# Fitting an antibody to an Arm DNA-binding domain

We start with an antibody Fv that rests both chains against its target, the Arm DNA-binding domain-containing protein from Myroides odoratimimus.

Our starting design: VH: QVQLVQSGAEVKKPGASVKVSCKASGYTDRNYYIHWVRQAPGQGLEWMGEIFPDTGILNYNEKFKSRVTMTRDTSTSTVYMELSSLRSEDTAVYYCARSHYSYGLDLWGQGTTVTVSS VL: DIQMTQSPSSLSASVGDRVTITCRASQGDDDDFAWYQQKPGKAPKLLIYSADFRYTGVPSRFSGSGSGTDFTFTISSLQPEDIATYYCQQEDPHSSTFGQGTKLEIK

Our target: MMKTSLKIVLKKTKLSDGTYPINLRVTINRRSKFYKTPYSTAPKFWNAKVGEFTSKFPNFLQANRILSTLKQDASKVLDLMIEQEKEFTLEVFDSLLRPEKVCFNPRYPRVF

Here is the predicted structure of the unmutated complex.
């Protein structure tokens, strides 16, 4: 049984302004990697059980939409890994999440 | 192909301001940050701050916070860095660079040379 | 304020040598570390991110390792085209600090 988890969390390390960074935690087989979001907040604005802002946070709808999009993108990568029978590692996940920059020009060799 | 193209070189007097542009092209993903990093002649890299263009959320290096303003124009996929109250020690090459999530700065502009001289 | 110590400041080695560069950060997460190569007159290029992930297209002779506050960048067999200045970077959420750089030369 493969063990995978996607959760949006407050990191434990406080920023200089007293807020905590919000990251997507991706766990594959007991190894985790944190993916940065544009948000940080105080715990009173954060619903840790759901992984989203409470309605007390200004612009919480926009913020939660952005966080949901990130989690959805990560979920699609996991689904792709299953469909294509990829090795379930953070390295494979990370490579599939990252958009490839490929310059194709007939005059020049393909860039890997 | 994703590119970051910066505005041209600037020569300024002490006390003036400079505004450098960074135009992103070839993007299909809106979940990226644009960072500004400068490099004085013969010196190392110095991070100035970042902007998340989709929302305009900003993080400045405290060293520059009182003098730097970063903005964006989403209609042209362009971000700007303005540095005010220029001093001779602000003479540097100013780079914009992109990151997605925690991938590091994987795409860099060509750099903009700013020279501050009396 | 985060302190970053990169060593050595300069290094001379022969083609084929193993090269090791280190960075020590005063604080940070284990996976918030990157390594860059910069050649004169050029923008830096990302080599390693998240401490030990090799960026797409980077030759396998380049590697990173480390955890906590101590990070190491290694070139397993130095090539002539590896002459450059190398920088580490700590990527804390919403802030960043670069090391002072290591100038690498070939004997």
């Amino acid at each position: 049984m493969m063990k995978t988890s996607l959760k949006i969390v407050l990191k434990k390390t406080k920023l200089s302004d007293g807020t905590y960074p919000i990251n997507l935690r991706v766990t594959i087989n007991r190894r985790s990697k944190f993916y940065k979001t544009p948000y940080s907040t105080a715990p009173k604005f954060w619903n840790a059980k759901v992984g989203e802002f409470t309605s007390k946070f200004p612009n919480f709808l926009q913020a939660n939409r952005i966080l949901s999009t990130l989690k959805q993108d990560a979920s699609k990568v996991l689904d792709l890994m299953i469909e294509q029978e990829k090795e379930f590692t953070l390295e494979v996940f990370d490579s599939l999440l990252r958009p490839e920059k490929v310059c194709f020009n007939p005059r020049y060799p393909r860039v890997f | 192909q994703v590119q970051l193209v910066q505005s041209g070189a600037e020569v300024k007097k002490p006390g003036a301001s400079v505004k450098v542009s960074c135009k992103a092209s070839g993007y299909t993903d809106r979940n990226y940050y644009i960072h500004w990093v400068r490099q004085a002649p013969g010196q190392g890299l110095e991070w100035m701050g970042e902007i998340f263009p989709d929302t305009g959320i900003l993080n400045y290096n405290e060293k520059f916070k009182s003098r730097v303003t970063m903005t964006r124009d989403t209609s042209t996929s362009t971000v700007y860095m303005e540095l005010s109250s220029l001093r001779s020690e602000d003479t540097a090459v100013y780079y914009c660079a992109r990151s997605h999530y925690s991938y590091g700065l994987d795409l860099w502009g060509q750099g903009t040379t700013v020279t501050v001289s009396s | 304020d985060i302190q970053m110590t990169q060593s050595p400041s300069s290094l001379s080695a022969s083609v084929g040598d193993r090269v090791t560069i280190t960075c020590r950060a005063s604080q940070g997460d284990d996976d918030d570390f990157a390594w860059y190569q910069q050649k004169p007159g050029k923008a830096p290029k990302l080599l390693i991110y998240s401490a030990d992930f090799r960026y797409t297209g980077v030759p396998s002779r380049f590697s990173g390792s480390g955890s906590g506050t101590d990070f190491t960048f290694t070139i397993s067999s130095l090539q002539p085209e590896d002459i450059a200045t190398y920088y580490c970077q700590q990527e804390d959420p919403h802030s960043s600090t670069f090391g002072q750089g290591t100038k690498l030369e070939i004997k």

Numbering is sequential along each chain. Heavy-chain Y33, F52 and I57 gather around target P38, while heavy-chain E50 pairs with target K36. In CDR-H3, Y101 and Y103 lie against target Y35 and L97. Light-chain Y49, S50 and F53 cover target K33 and D94.

Every structure and outcome here is computed, and none has been checked by experiment. Each step builds on the best design so far.

## 1. Heavy-chain D106S and light-chain Y55F

For heavy-chain D106S with light-chain Y55F, the model reports essentially unaltered binding. The pose shifts: serine gains a hydrogen bond to target E100, and phenylalanine meets target R98 and E100, where tyrosine only grazed R98. These contacts bring no clear advantage, so we keep the starting design.

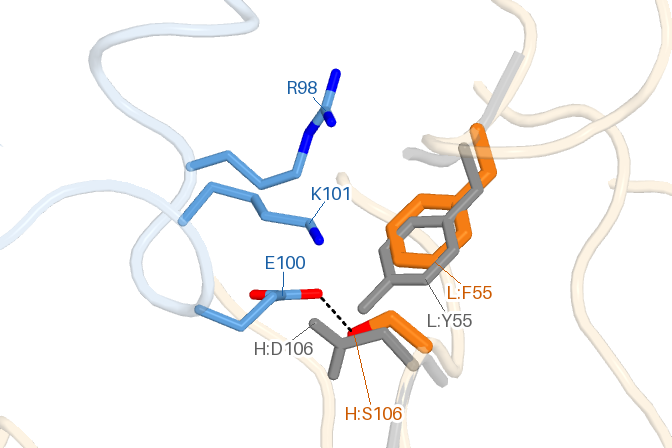
Light-chain Y55F and heavy-chain D106S, with old side chains gray, new ones orange, and target R98, E100 and K101 blue. Only one of the repeated predictions is pictured each time, with dashes for its possible hydrogen bonds; the text follows the consensus of the predictions, so the two can differ.

## 2. Heavy-chain Y33E and L107G

Introducing heavy-chain Y33E and L107G decreases predicted affinity. Y33 lay against target K36 and P38 and hydrogen-bonded to the T37 backbone, while L107 had no lasting contact. The variant cannot be placed reliably. Losing the ring is a plausible cause, though we cannot separate the swaps.

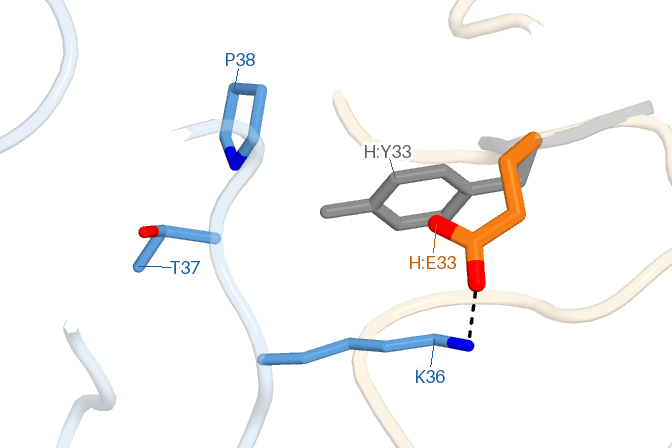
Heavy-chain Y33E beside target K36, T37 and P38.

## 3. Light-chain Y49L

Scoring light-chain Y49L suggests roughly unchanged binding. This framework tyrosine touched and hydrogen-bonded to target D94; leucine leans on target K33 instead. Heavy-chain contacts rearrange as the pose moves, perhaps compensating. We keep tyrosine.

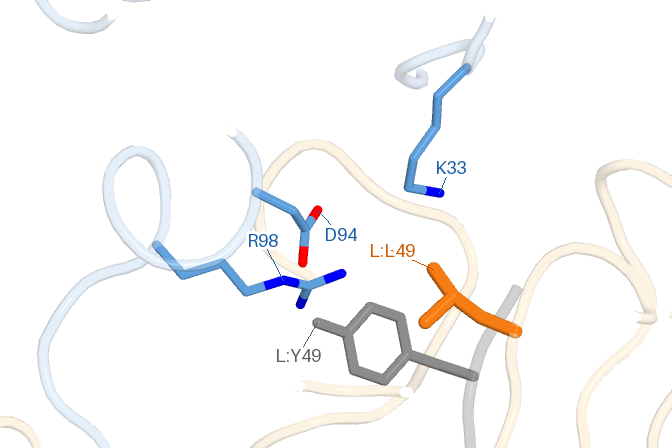
Light-chain Y49L with target K33, D94 and R98.

## 4. Heavy-chain S102W

Next comes heavy-chain S102W, and predicted affinity worsens. The CDR-H3 serine hydrogen-bonded to the backbone of target K36. Tryptophan yields no dependable pose, perhaps because it is too bulky to sit so near the target's main chain.

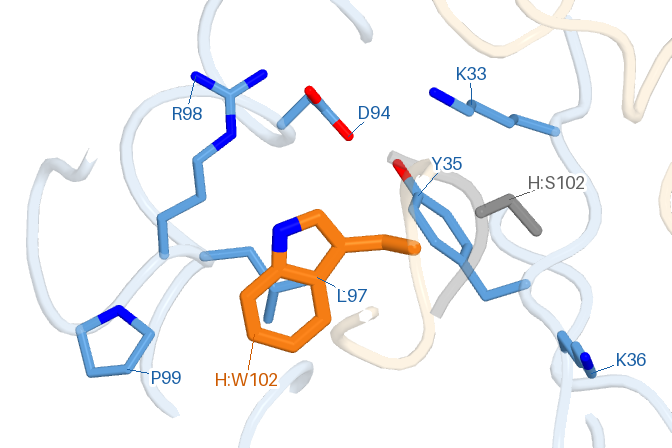
Heavy-chain S102W among target residues including Y35, K36 and L97.

## 5. Light-chain S50D

The light-chain S50D variant looks, in the model, like a worse binder than the best design so far. This CDR-L2 serine hydrogen-bonded to target K33. You might expect aspartate to form a salt bridge there, but no convincing pose emerges, and the contacts do not tell us why.

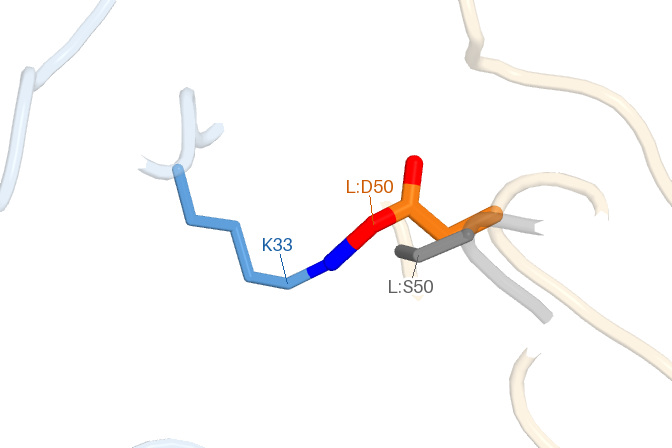
Light-chain S50D next to target K33.

## 6. Heavy-chain Y103R and light-chain E91D

For heavy-chain Y103R with light-chain E91D, the model reports improved binding. Tyrosine hydrogen-bonded to the backbones of target D94 and R98. In a shifted pose, arginine bonds to those of D94 and L97 and adds a salt bridge to D94, despite the nearby positive charge of target R98.

In CDR-L3, the shorter aspartate pairs with target K36, where glutamate had no stable contact. Either charge pair could be helping, and we carry both swaps forward.

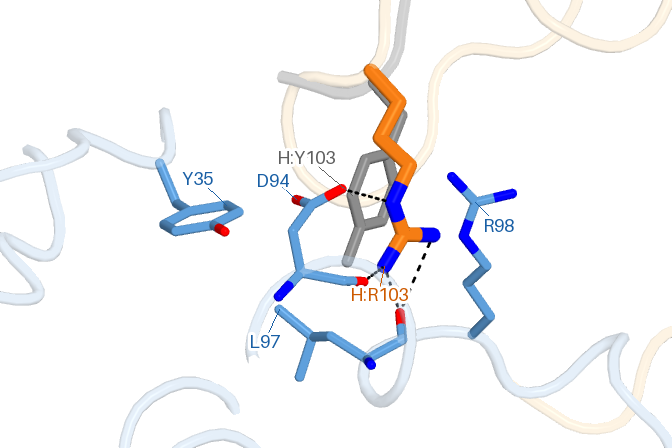
Heavy-chain Y103R with target Y35, D94, L97 and R98.

## 7. Heavy-chain Y101F and light-chain D31Y

Introducing heavy-chain Y101F and light-chain D31Y lowers predicted affinity. Phenylalanine still meets target Y35 and L70, but loses L97 and has no hydroxyl to bond with D73. In CDR-L1, aspartate touched target K33 and bonded to the F34 backbone, whereas tyrosine merely brushes target T13. Either lost hydrogen bond may matter, and we keep neither swap.

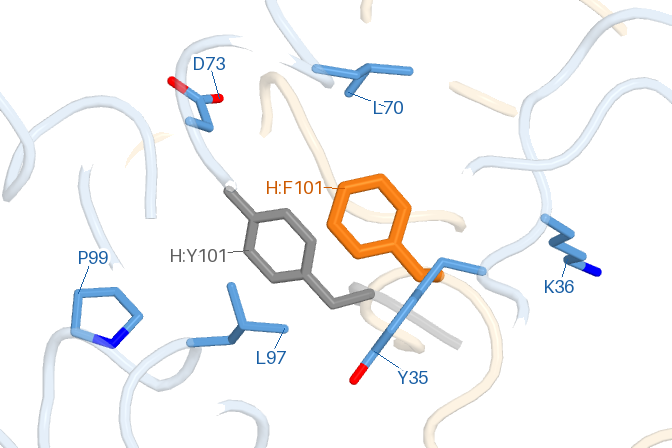
Heavy-chain Y101F among target residues including Y35, L70, D73 and L97.

## 8. Heavy-chain D29Y

Scoring heavy-chain D29Y suggests much poorer binding. This CDR-H1 aspartate rested against target P99, and with tyrosine the placement becomes uncertain. The large ring may crowd the site or reshape the loop.

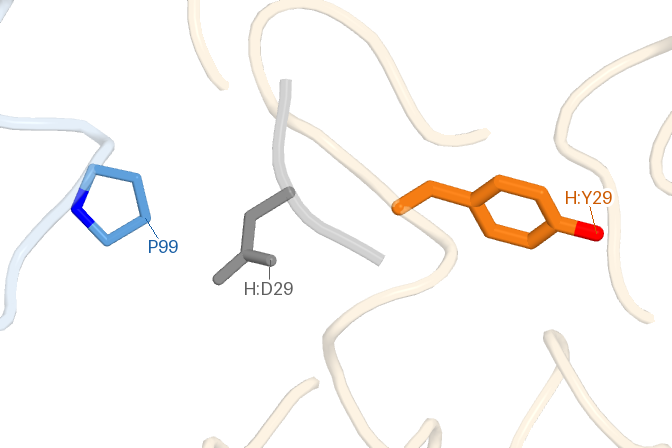
Heavy-chain D29Y laid onto the earlier pose, near target P99.

## 9. Heavy-chain G104R

We turn to heavy-chain G104R, and predicted affinity worsens sharply. Glycine made no consistent target contact, and arginine gives no trustworthy pose, so contacts offer no explanation. CDR-H3 may need glycine's small size or backbone freedom.

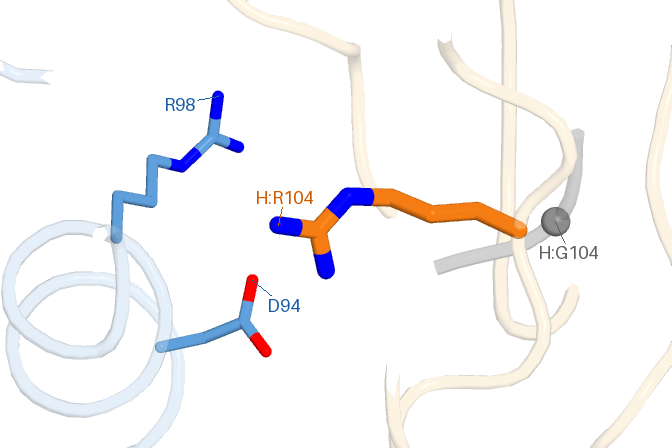
Heavy-chain G104R laid onto the earlier pose, with target D94 and R98.

## 10. Heavy-chain I57L

The heavy-chain I57L variant is predicted to bind far worse than the best design so far. In CDR-H2, isoleucine nestled against target P38 and Y39; with leucine, the model finds no reliable fit. These side chains differ only in branching, which suggests that exact shape matters here.

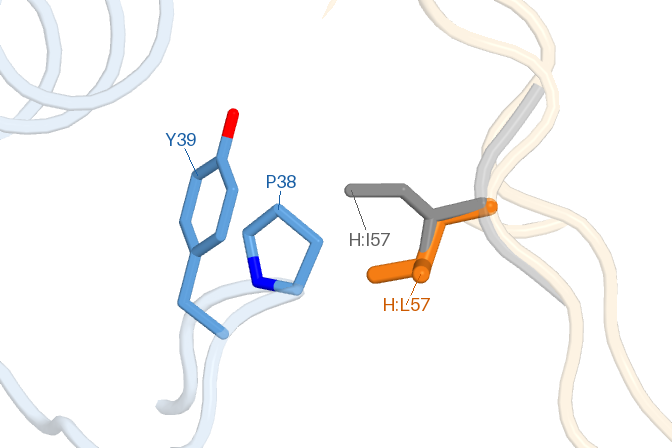
Heavy-chain I57L laid onto the earlier pose, beside target P38 and Y39.

## 11. Light-chain P93D

For light-chain P93D, the model reports greatly improved binding. Aspartate keeps proline's contact with target P21 and adds a salt bridge to K11 and a hydrogen bond to N23. A carboxylate in CDR-L3 seems to satisfy polar neighbours that proline could not. The pose shifts, and heavy-chain R103 loses its salt bridge to target D94, but we carry the swap forward.

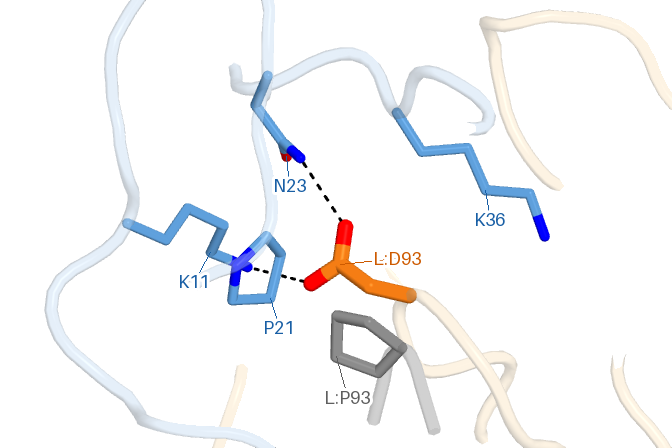
Light-chain P93D with target K11, P21, N23 and K36.

## 12. Heavy-chain R103V and D106P

Introducing heavy-chain R103V and D106P reduces predicted affinity. In the current pose, arginine touches target K36 and hydrogen-bonds to N23 and R98, while aspartate pairs with target R98. Neither replacement maintains a target contact. Those losses apparently outweigh any relief from removing a positive charge near target K11, and proline may also distort CDR-H3.

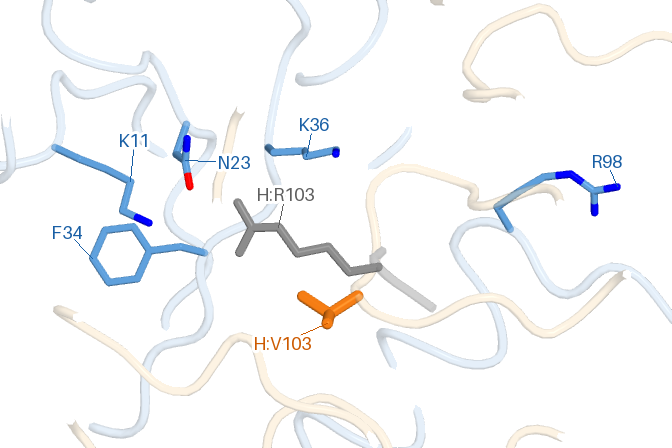
Heavy-chain R103V with target K11, N23, F34, K36 and R98.

## 13. Heavy-chain D106W

Scoring heavy-chain D106W suggests much poorer binding. Tryptophan cannot make aspartate's salt bridge to target R98, and no credible pose appears. Remember that serine was tolerated in step 1, albeit in another pose and with a second swap, so bulk may matter more than lost charge.

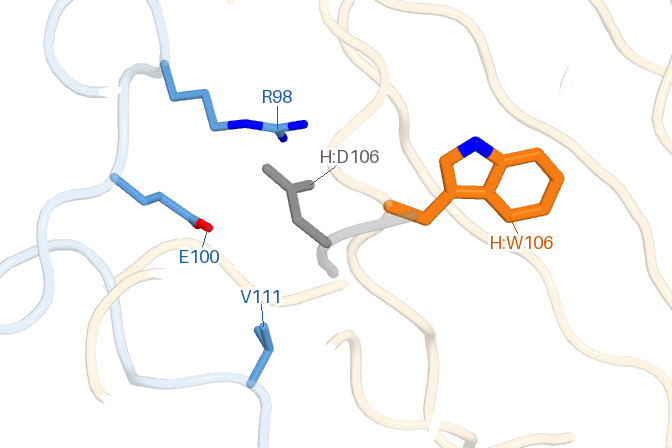
Heavy-chain D106W laid onto the earlier pose, with target R98, E100 and V111.

## 14. Heavy-chain T55V and H100L

Now we take heavy-chain T55V with H100L, and predicted affinity improves. In CDR-H2, valine keeps threonine's contact with target I66 and adds Q62. In CDR-H3, leucine replaces histidine against target P99. Both put nonpolar side chains on largely nonpolar partners, which may help. The pose also shifts, restoring the salt bridge from heavy-chain R103 to target D94. We keep both swaps without knowing their separate contributions.

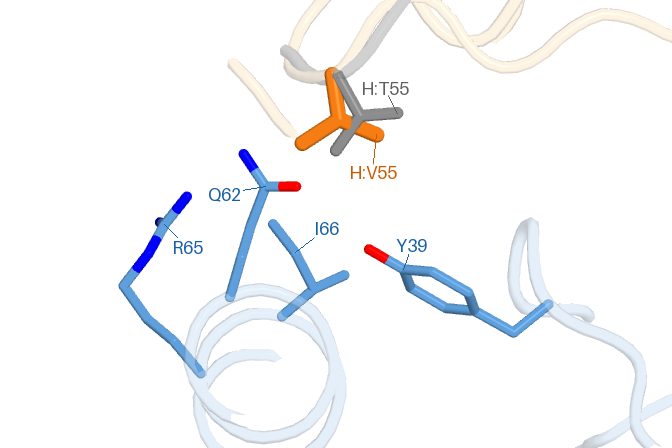
Heavy-chain T55V with target Y39, Q62, R65 and I66.

## 15. Heavy-chain S102G

The heavy-chain S102G variant looks, in the model, like a better binder than the best design so far. Serine touched target Y35 and bonded to the K36 backbone, while glycine only skims K36, so local contacts do not explain the gain. Elsewhere, heavy-chain D54 gains a salt bridge to target R65. Given the tryptophan result, a small residue may let the loop settle more comfortably. We keep glycine.

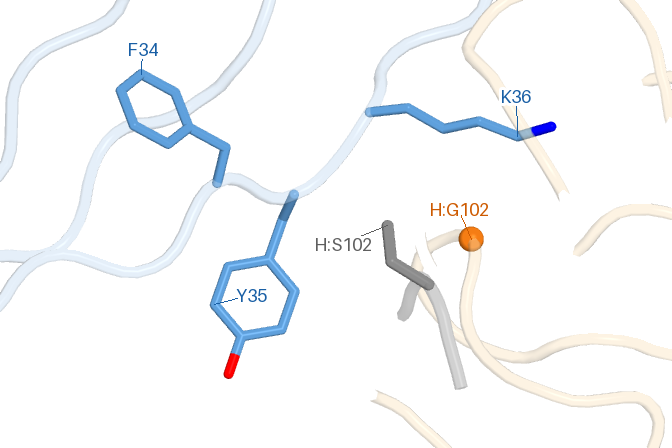
Heavy-chain S102G beside target F34, Y35 and K36.

## 16. Heavy-chain Y33L

For heavy-chain Y33L, the model reports impaired binding. Leucine hardly reaches target K36 and loses tyrosine's contacts with P38 and the T37 backbone. The pose moves, and heavy-chain D54 parts from target R65. Together with step 2, this suggests that CDR-H1 benefits from tyrosine's reach and hydroxyl.

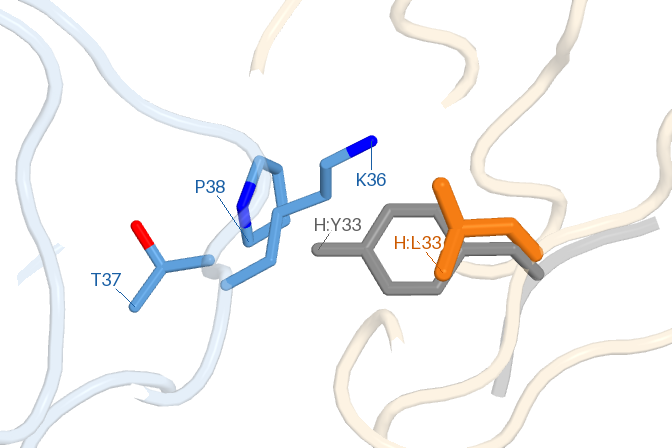
Heavy-chain Y33L beside target K36, T37 and P38.

## 17. Light-chain D30E

Introducing light-chain D30E leaves predicted affinity about unchanged. Aspartate touched target F34, while the longer glutamate finds no regular partner. Neighbouring light-chain D29 and D31 gain salt bridges to target K11 and K33 respectively, possibly offsetting the loss. We keep aspartate.

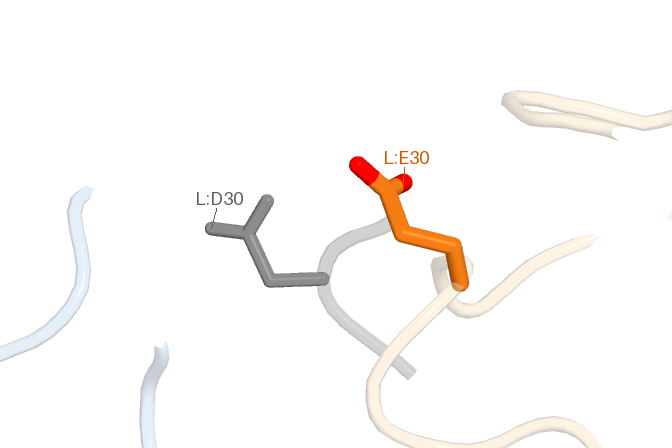
Light-chain D30E, with the old binder laid onto the new pose and no target residue close enough to draw.

## What this target wants

Our best design comes from step 15 and is predicted to bind far better than the start. It carries heavy-chain T55V, H100L, S102G and Y103R, plus light-chain E91D and P93D.

Its sequence: VH: QVQLVQSGAEVKKPGASVKVSCKASGYTDRNYYIHWVRQAPGQGLEWMGEIFPDVGILNYNEKFKSRVTMTRDTSTSTVYMELSSLRSEDTAVYYCARSLYGRGLDLWGQGTTVTVSS VL: DIQMTQSPSSLSASVGDRVTITCRASQGDDDDFAWYQQKPGKAPKLLIYSADFRYTGVPSRFSGSGSGTDFTFTISSLQPEDIATYYCQQDDDHSSTFGQGTKLEIK

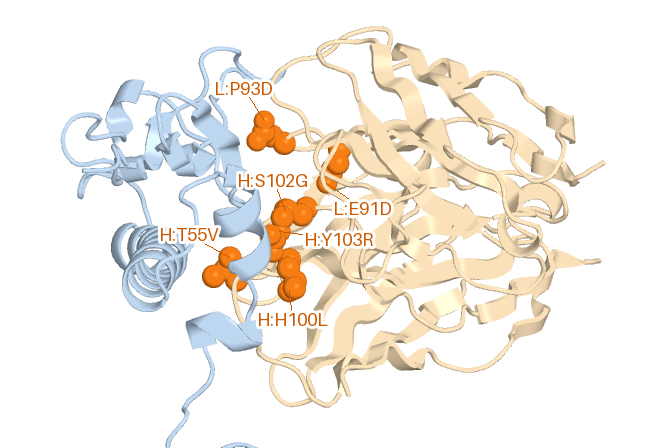
The whole final complex, with the target pale blue, the binder pale orange and changed side chains as orange spheres.

The predictions favor well-placed charge pairs: light-chain D93 with target K11, light-chain D91 and heavy-chain E50 with target K36, and heavy-chain R103 with target D94. Of these, only light-chain D93 is supported by a swap made alone.

They also favor tyrosines that both pack and hydrogen-bond, at heavy-chain 33 beside target T37 and P38, and at heavy-chain 101 beside target L70 and D73. Nonpolar side chains complete the fit, with heavy-chain V55, I57 and L100 meeting target I66, P38 and P99 respectively.

They argue against bulk at heavy-chain 29, 102, 104 and 106, against leucine at heavy-chain 33 or 57, and against aspartate at light-chain 50. On this modelled surface, similar chemistry or a nearby opposite charge is no guarantee that a swap will fit.